# Designing a helical minibinder against CtsR

The binder covered a largely helical surface of CtsR, a putative transcriptional regulator from Eubacteriales. Nonpolar side chains from neighboring helices formed a patch there, bordered by acidic and basic residues. All structures and binding outcomes described here came from computation, and none was measured.

Target sequence: MSVLSDHIEDFIKELMTEADGMAELQRNELAQKFNCAPSQINYVLTTRFSPNRGYITQSRRGGGGYIRVIRLNIDKCDYVSQVIEQNLRHGINMRQATELIEGLVQTGLIGNGMKNVLLAAISDRALIAAPEQRNELRSSILREILASVLLREDE

Starting binder, 90 residues: MSRFERTAEQIRSVFERVESQMSEEDRRRFRELLEFIERNRESFENRGEPLSEDIREQLRDFRSFFEELYERSPDPDMMLIVLLKIKKLR

Backbone model:
């Protein structure tokens, strides 16, 4: 399930890269290409290309299985400004930090590898030397990482 | 509201929230950014043409000022937001 779903997801993302963030798909064509049922294509579209992951799907009337997948261009600076204002102006606990980092993955700001590194680095156990400042350190660390990712890319 | 107008208003909103915490010299410099943005509205709204070298140089100077302010300010979160908004003007 997940390996085939990953391959289908990767192919759709490649199409979107070539088409400036939009792909038009035929379910039957994809199902044929990946030798799977059209229902598997629908599963990937609903789970990997959802609004929570920054996508809109549109079906065209008239049948044929045409679907348009559109990547929402969330302004990264606006999103991070919102995160800073709402979440990082004060200390955050590990649960809050985990939810925030998962949102950064969902919006595409960081990858899963970076997520795992951040979760380890800001964990209660990593911050054990300063137990009364853990929440504030967590906020400070995340702020600096977001600054590094967004302010220094392609200067 | 245009993308430029929204960005300019967001920077102004930050100033209103932090000005009482700032030295007079830092407030003066922040006001200079706000005036600079408004004076060059046409250039920032014209997305089809590159910004002039003079405007780019002034943006670099403002960015450097806010990077310094980020390091020494009691409210680094607000300074980071300004830096992100300056990045959007480019």
């Amino acid at each position: 399930m997940s390996v085939l779903s990953d391959h289908i997801e990767d192919f759709i993302k490649e199409l979107m890269t070539e088409a400036d963030g939009m792909a038009e798909l035929q379910r039957n064509e994809l199902a044929q290409k990946f030798n799977c049922a059209p229902s598997q294509i629908n599963y990937v579209l609903t789970t990997r290309f959802s609004p929570n992951r920054g996508y809109i799907t549109q079906s065209r009337r008239g049948g044929g299985g045409y679907i348009r997948v559109i990547r929402l261009n969330i302004d990264k600076c606006d999103y991070v400004s919102q995160v800073i204002e709402q979440n990082l102006r004060h200390g955050i606990n590990m649960r809050q930090a985990t939810e925030l980092i998962e949102g950064l993955v969902q919006t595409g700001l960081i990858g899963n590898g970076m997520k795992n590194v951040l979760l380890a680095a800001i964990s209660d156990r990593a911050l054990i030397a300063a137990p009364e400042q853990r929440n504030e350190l967590r906020s400070s660390i995340l702020r600096e990482i977001l600054a590094s990712v967004l302010l220094r890319e392609d200067e | 509201m245009s993308r430029f107008e929204r960005t300019a208003e967001q920077i102004r909103s930050v100033f209103e929230r932090v000005e009482s915490q700032m030295s007079e010299e830092d407030r003066r410099r922040f006001r200079e950014l706000l005036e600079f943005i408004e004076r060059n509205r046409e250039s920032f709204e014209n997305r089809g043409e590159p910004l002039s070298e003079d405007i780019r140089e002034q943006l670099r100077d403002f960015r450097s000022f806010f990077e310094e302010l980020y390091e020494r300010s009691p409210d680094p979160d607000m300074m980071l937001i300004v830096l992100l908004k300056i990045k959007k003007l480019r």

In the starting model, binder helix 4 laid Leu80, Ile81, Leu83 and Leu84 across a patch that included the target's Cys77, Val80, Ile84, Ala147, Leu150 and Leu151. Binder helices 1 and 3 reached charged residues around it. Each design was made from the best one so far, called the baseline, and compared with it.

## Helix 4 and its flanking charges

The first design, Gln10→Thr + Arg63→Lys + Leu83→Met, was a poorer predicted binder. The binder's Gln10 had only grazed target Asp78, while Arg63 had formed a salt bridge with target Glu155 and Leu83 had rested against target Leu151. Although the last two edits were conservative, the model could not place the variant reliably, and no single edit could be blamed.

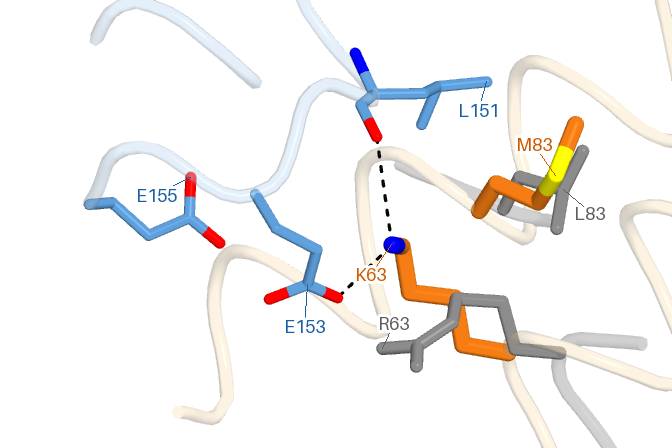
Arg63→Lys and Leu83→Met near target Leu151, Glu153 and Glu155, with old side chains gray, new ones orange and target residues blue. The close-ups each come from a single predicted structure, whose polar contacts are dashed; the description keeps to bonds found in a majority of the models.

Arg3→Asn + Lys85→Asn left predicted affinity about the same. The binder gave up salt bridges from Arg3 to target Asp75 and from Lys85 to target Asp78. Its Asn3 found no lasting partner, and Asn85 merely brushed target Ser81. Exposed charge pairs compete with water, which may explain why these seemed dispensable. The baseline stayed.

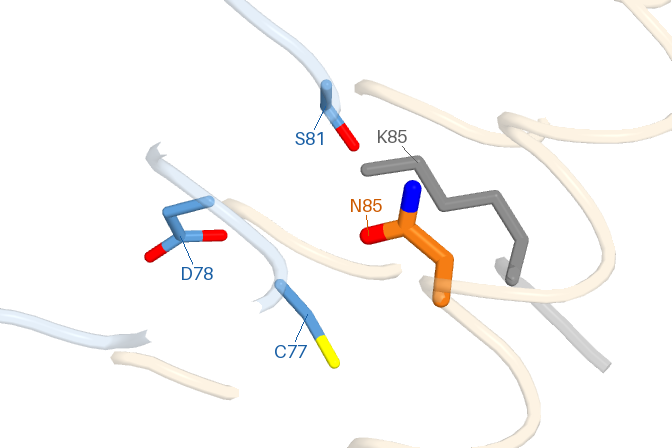
Lys85→Asn beside target Cys77, Asp78 and Ser81.

Met78→Leu + Leu80→Gly + Leu84→Ile was disfavored by the calculation. Binder Met78 had lain against target Arg89, Leu80 against target Ile84, Arg143, Ala147 and Leu151, and Leu84 against target Cys77, Val80 and Leu150. No dependable binding mode emerged. Glycine removes a side chain and loosens a helix, making it a plausible but unproven cause.

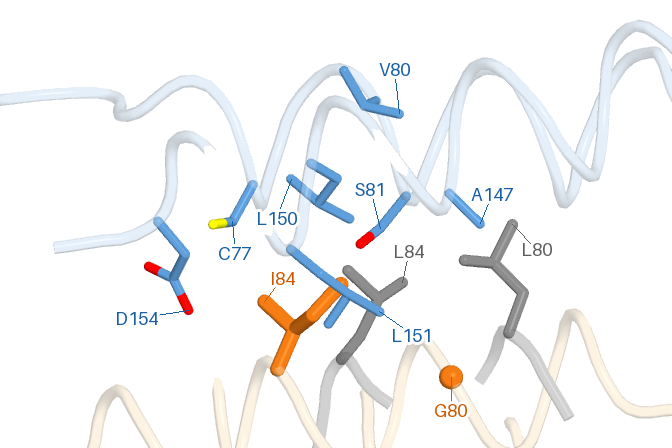
Leu84→Ile and Leu80→Gly facing target Cys77, Val80, Ala147, Leu150 and Leu151.

With Arg17→Gly + Leu80→Met + Leu84→Phe, predicted affinity decreased. Binder Arg17 had paired with target Glu85, though it also sat near the like charge of target Arg89. The edits removed that salt bridge and reshaped both leucines on the nonpolar patch. The variant's placement was uncertain, so lost charge and poor fit could not be told apart.

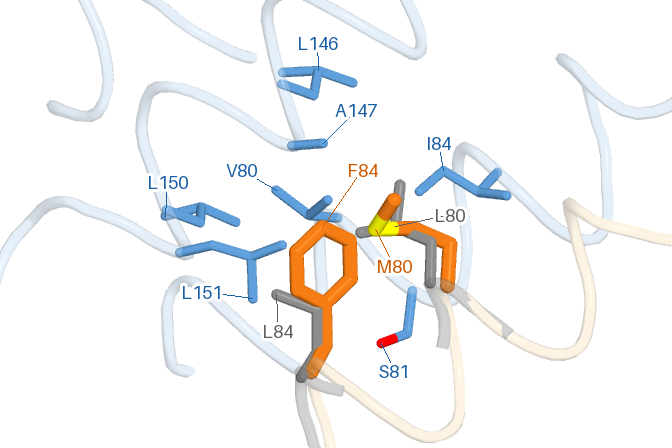
Leu84→Phe and Leu80→Met near target Val80, Ile84, Ala147, Leu150 and Leu151.

Leu83→Val + Lys87→Gly also gave a poorer predicted binder, again without a trustworthy pose. The binder's Leu83 had touched target Leu151, and its Lys87 had leaned on target Cys77. Both replacements were shorter and less suited to a helix, so the end of helix 4 may have lost contact and stability together.

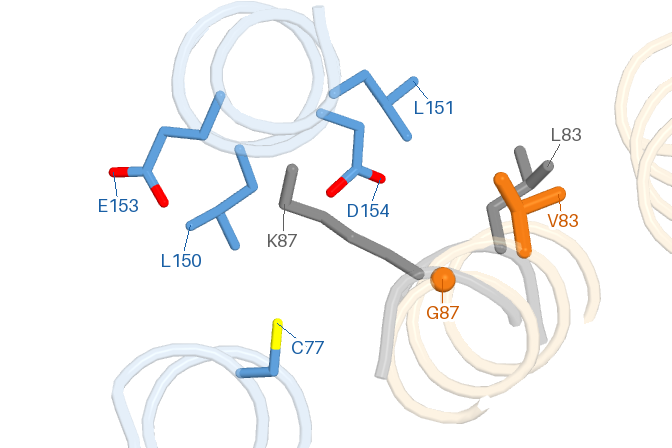
Lys87→Gly and Leu83→Val near target Cys77, Leu150 and Leu151.

## The polar rim and the edge of the patch

Lys85→Gln increased predicted affinity and became the baseline. The binder's lysine had made a salt bridge with target Asp78, whereas glutamine hydrogen-bonded to both Asp78 and Ser81 on the target. An amide can donate and accept hydrogen bonds, which suits a neighboring carboxylate and hydroxyl. The earlier asparagine offered the same group but was probably too short.

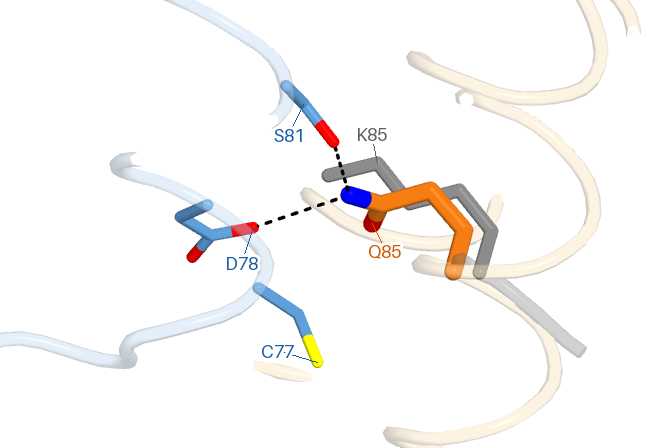
Lys85→Gln beside target Cys77, Asp78 and Ser81.

The calculation disfavored Asp77→Glu + Leu83→Pro. Binder Glu77 still touched target Arg89 and Arg143, but lacked the aspartate's salt bridge to Arg143 and its contact with target Ile84. Binder Pro83 remained against target Leu151, while binder Leu80 lost hold of that residue. Proline breaks a helix's backbone hydrogen bonding, so distortion was a reasonable suspicion.

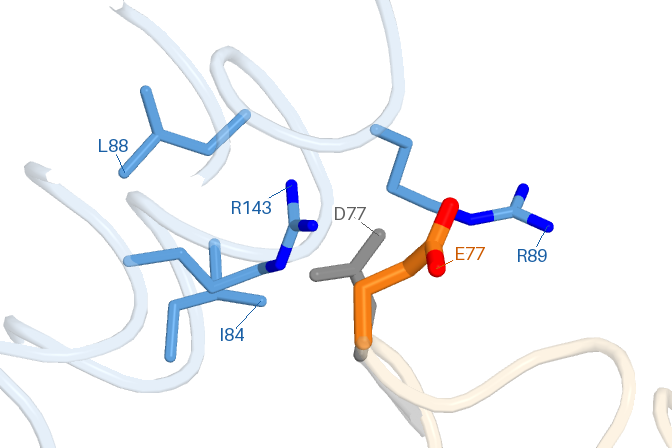
Asp77→Glu among target Ile84, Leu88, Arg89 and Arg143.

Gln10→Tyr + Tyr70→Arg + Met78→Leu was a better predicted binder, and all three edits entered the baseline. Binder Tyr10 settled against target Ser81, which glutamine had hardly reached. Binder Arg70 replaced the tyrosine's hydrogen bond and packing at target Glu144 with a salt bridge, and Leu78 kept the contact with target Arg89. Added ring surface and complementary charge could each have helped, even as binder Asp77 left target Ile84 and binder Leu80 left target Leu151.

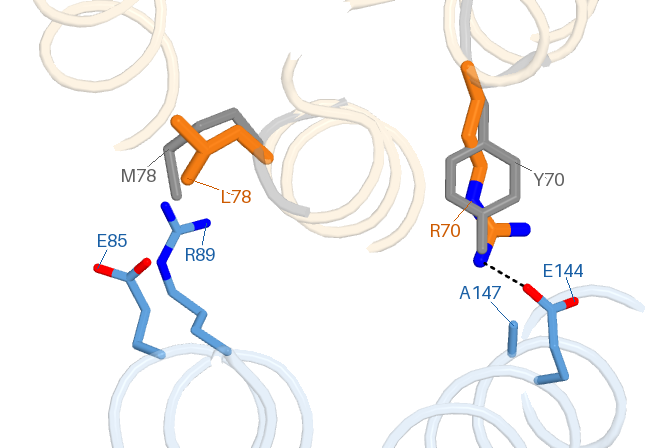
Tyr70→Arg and Met78→Leu near target Glu85, Arg89, Glu144 and Ala147, with the old binder laid onto the new pose.

Leu83→Ala made no real difference to predicted affinity and was not kept. Alanine still touched target Leu151, and the binder's Arg63 and Glu67 now met that residue too. Position 83 apparently did not need a large side chain, perhaps because alanine preserved the helix while its neighbors made up the contact.

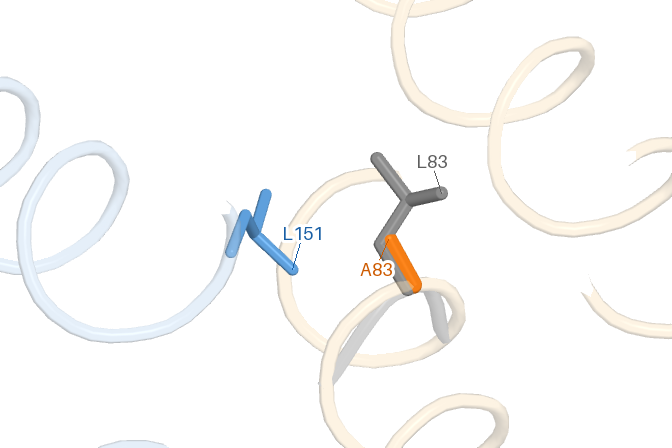
Leu83→Ala opposite target Leu151.

## Along helix 4 to the C-terminus

Predicted affinity decreased sharply with Ile81→Arg + Leu83→Ile + Lys87→Val, and the model found no reliable pose. Binder Ile81 had nestled against target Ser81, Ile84 and Glu85, and Leu83 against target Leu151. In this baseline, binder Lys87 had contacted target Cys77, Leu150 and Leu151, hydrogen-bonded to the Leu150 backbone and paired with target Asp154. Valine could not supply those polar bonds, and arginine put a long, charged chain into a packing position. Either could have been costly.

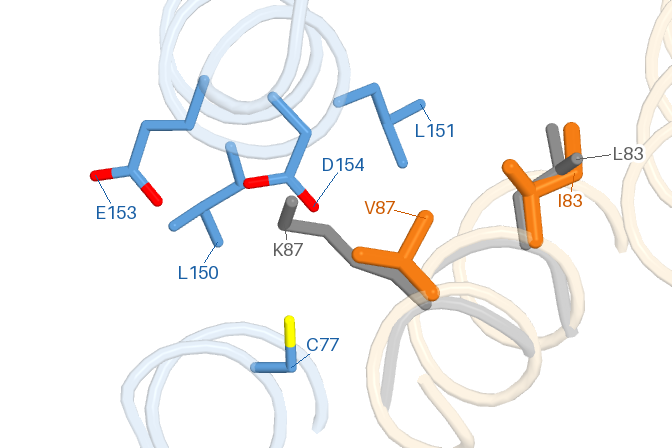
Lys87→Val and Leu83→Ile near target Cys77, Leu150, Leu151 and Asp154, with the variant laid onto the earlier design's pose.

Ile81→His + Arg90→Asn was strongly disfavored by the calculation and could not be placed with confidence. A polar ring replaced the binder's isoleucine over target Ile84, and its terminal arginine no longer offered a charge to target Asp154. Position 81 was shared with the previous design, which made it a suspect without isolating it.

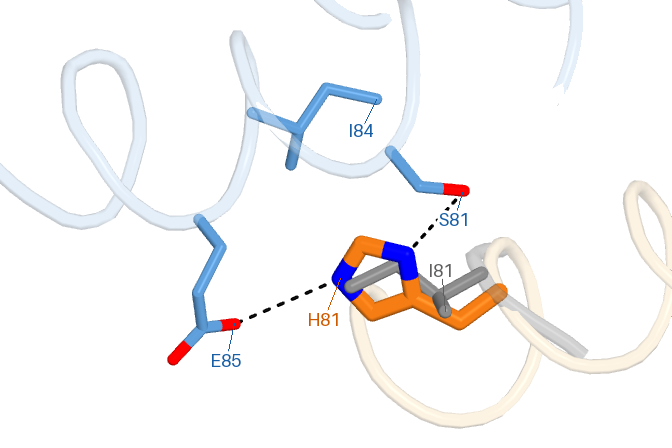
Ile81→His facing target Ser81, Ile84 and Glu85.

Leu78→Gln yielded a poorer predicted binder. The binder's glutamine gained a hydrogen bond to target Glu85 but gave up the leucine's packing against target Arg89. An arginine has a nonpolar stalk beneath its charged tip, and covering that stalk was apparently worth more than the new polar bond.

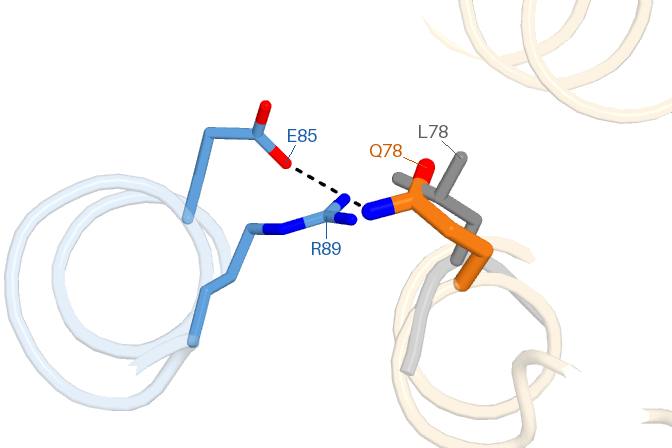
Leu78→Gln near target Glu85 and Arg89.

## The face of helix 4 and the scaffold around it

Val14→Ile + Asp77→Glu was favored by the calculation and became the baseline. Binder position 14 had no persistent target contact with either residue. Binder Glu77 kept the salt bridge and packing at target Arg143 and extended to target Arg89, consistent with its longer reach. The same edit had fared differently alongside Pro83 on an earlier baseline, so context seemed to matter, and Ile14 might have contributed from within the binder.

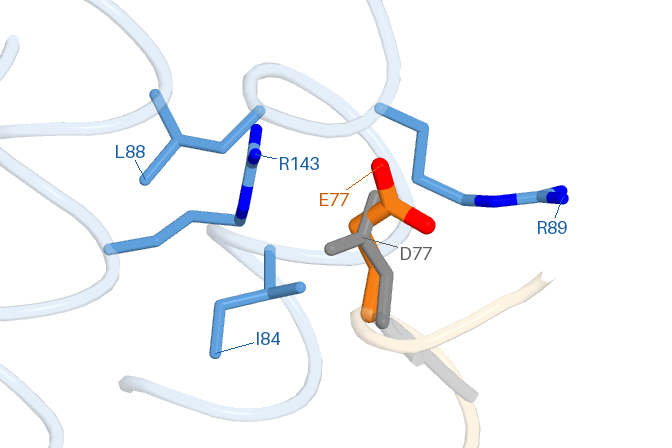
Asp77→Glu among target Ile84, Leu88, Arg89 and Arg143.

Predicted affinity was essentially unchanged by Ser2→Asn. Neither residue, in the binder's N-terminal loop, engaged the target steadily, and the serine was retained.

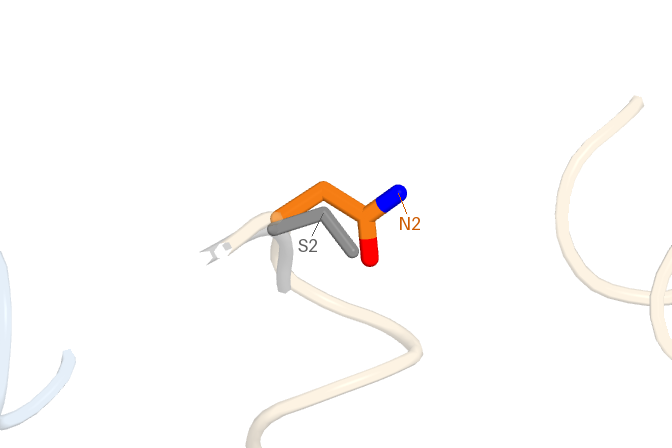
Ser2→Asn, with no target residue close enough to be drawn.

Arg63→Trp + Leu80→Phe + Leu84→Val produced a far poorer predicted binder. Binder Trp63 lay against target Leu151, whereas the arginine had only skimmed target Glu155. Binder Phe80 added target Leu146 and Leu151 to the leucine's contacts with Ile84 and Ala147. However, binder Val84 no longer reached target Val80, and the bonds from binder Gln85 to target Asp78 and binder Arg90 to target Asp154 disappeared. Bulk at one position and a gap at another may have unseated the helix.

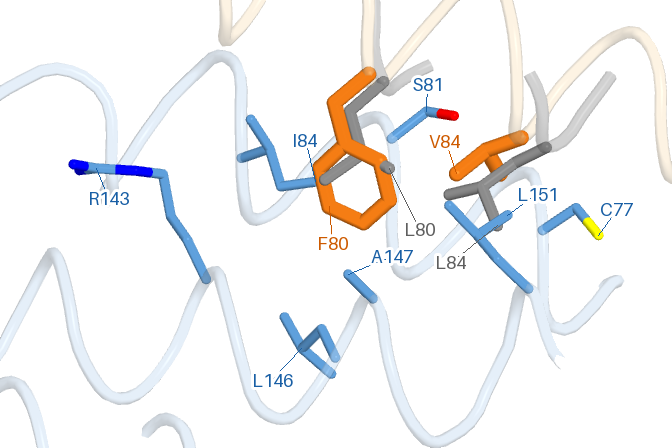
Leu80→Phe and Leu84→Val near target Cys77, Ile84, Leu146, Ala147 and Leu151.

Asp75→Glu + Leu80→Gln + Lys88→Ile decreased predicted affinity. Binder Glu75 preserved the salt bridge with target Arg89, but Gln80 lost target Ile84 and touched only Ala147. Binder Ile88 stayed against target Cys77 and Asp78 while losing the lysine's salt bridge to Asp78 and its contact with target Asp75. The pairing of binder Arg90 with target Asp154 also went. A polar group on the nonpolar patch and a nonpolar group beside the acids both looked mismatched.

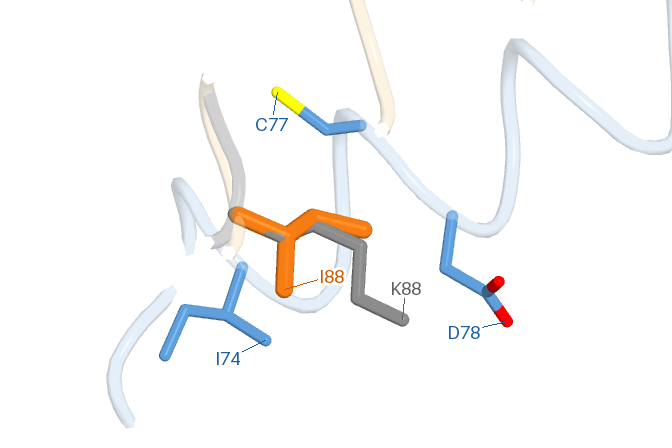
Lys88→Ile near target Ile74, Cys77 and Asp78, with the old binder laid onto the new pose.

Gln21→Arg + Leu69→Gln increased predicted affinity, and both edits were carried forward. Neither binder position, in helices 1 and 3 respectively, touched the target steadily before or after, so the contacts did not explain the gain. Binder Arg90 even lost its salt bridge with target Asp154, suggesting that this pair was not essential.

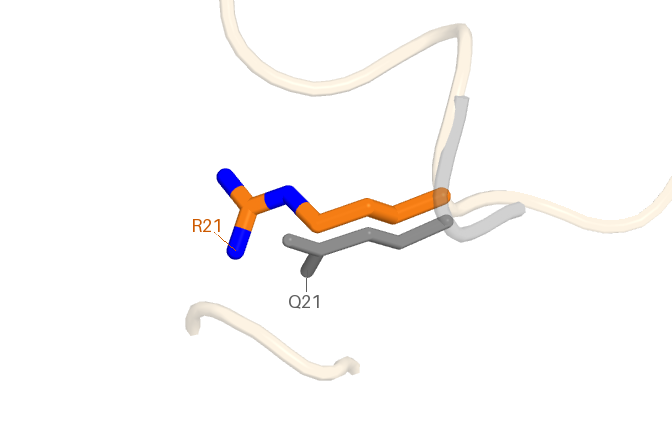
Gln21→Arg, with no target residue close enough to be drawn.

Ile81→Tyr was heavily disfavored by the calculation. The binder's isoleucine had fitted against target Ser81, Ile84 and Glu85, and with tyrosine no credible pose remained. This lone edit showed that position 81 was sensitive. Together with the arginine and histidine designs, it suggested that the site suited a compact aliphatic side chain better than a bulkier, more polar one.

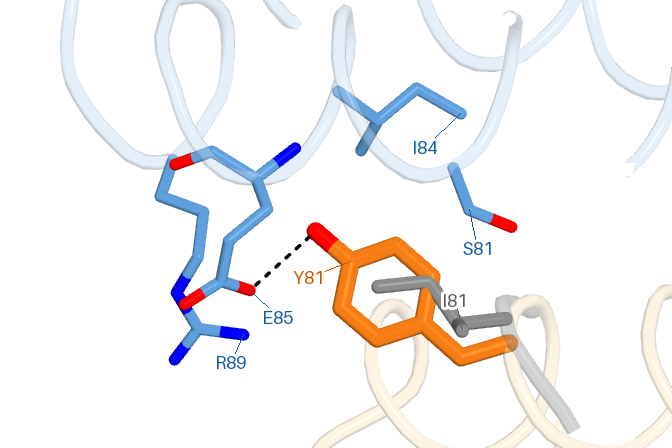
Ile81→Tyr facing target Ser81, Ile84, Glu85 and Arg89.

## The complete interface

The best design carried Gln10→Tyr + Val14→Ile + Gln21→Arg + Leu69→Gln + Tyr70→Arg + Asp77→Glu + Met78→Leu + Lys85→Gln. It was a far better predicted binder than the start, with a confidently modelled interface.

Final binder: MSRFERTAEYIRSIFERVESRMSEEDRRRFRELLEFIERNRESFENRGEPLSEDIREQLRDFRSFFEEQRERSPDPELMLIVLLQIKKLR

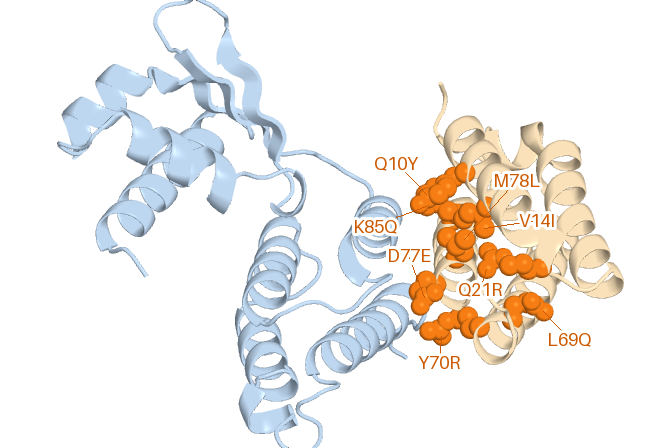
The final complex, with the target pale blue, the binder pale orange and side chains that differ from the start as orange spheres.

The predictions favored an aliphatic face on binder helix 4, with Ile81 against target Ser81, Ile84 and Glu85, and Leu78 along target Arg89. Binder Leu80 and Leu84 covered the nonpolar patch, and every design that replaced them lost predicted affinity, although always with other edits present. Binder position 83 accepted leucine or alanine.

Around that face, the predictions favored binder Gln85 spanning target Asp78 and Ser81. With less certain individual credit, they also favored binder Tyr10 at target Ser81 and Glu85, Arg70 at target Glu144, and Glu77 at target Arg89 and Arg143. The best design retained binder Arg17 by target Glu85, Asp75 by target Arg89, Lys87 at the target Leu150 backbone and Lys88 by target Asp78. The calculations argued against bulky or polar residues at binder position 81, against trading packing for a hydrogen bond at position 78 and, more tentatively, against glycine or proline in helix 4.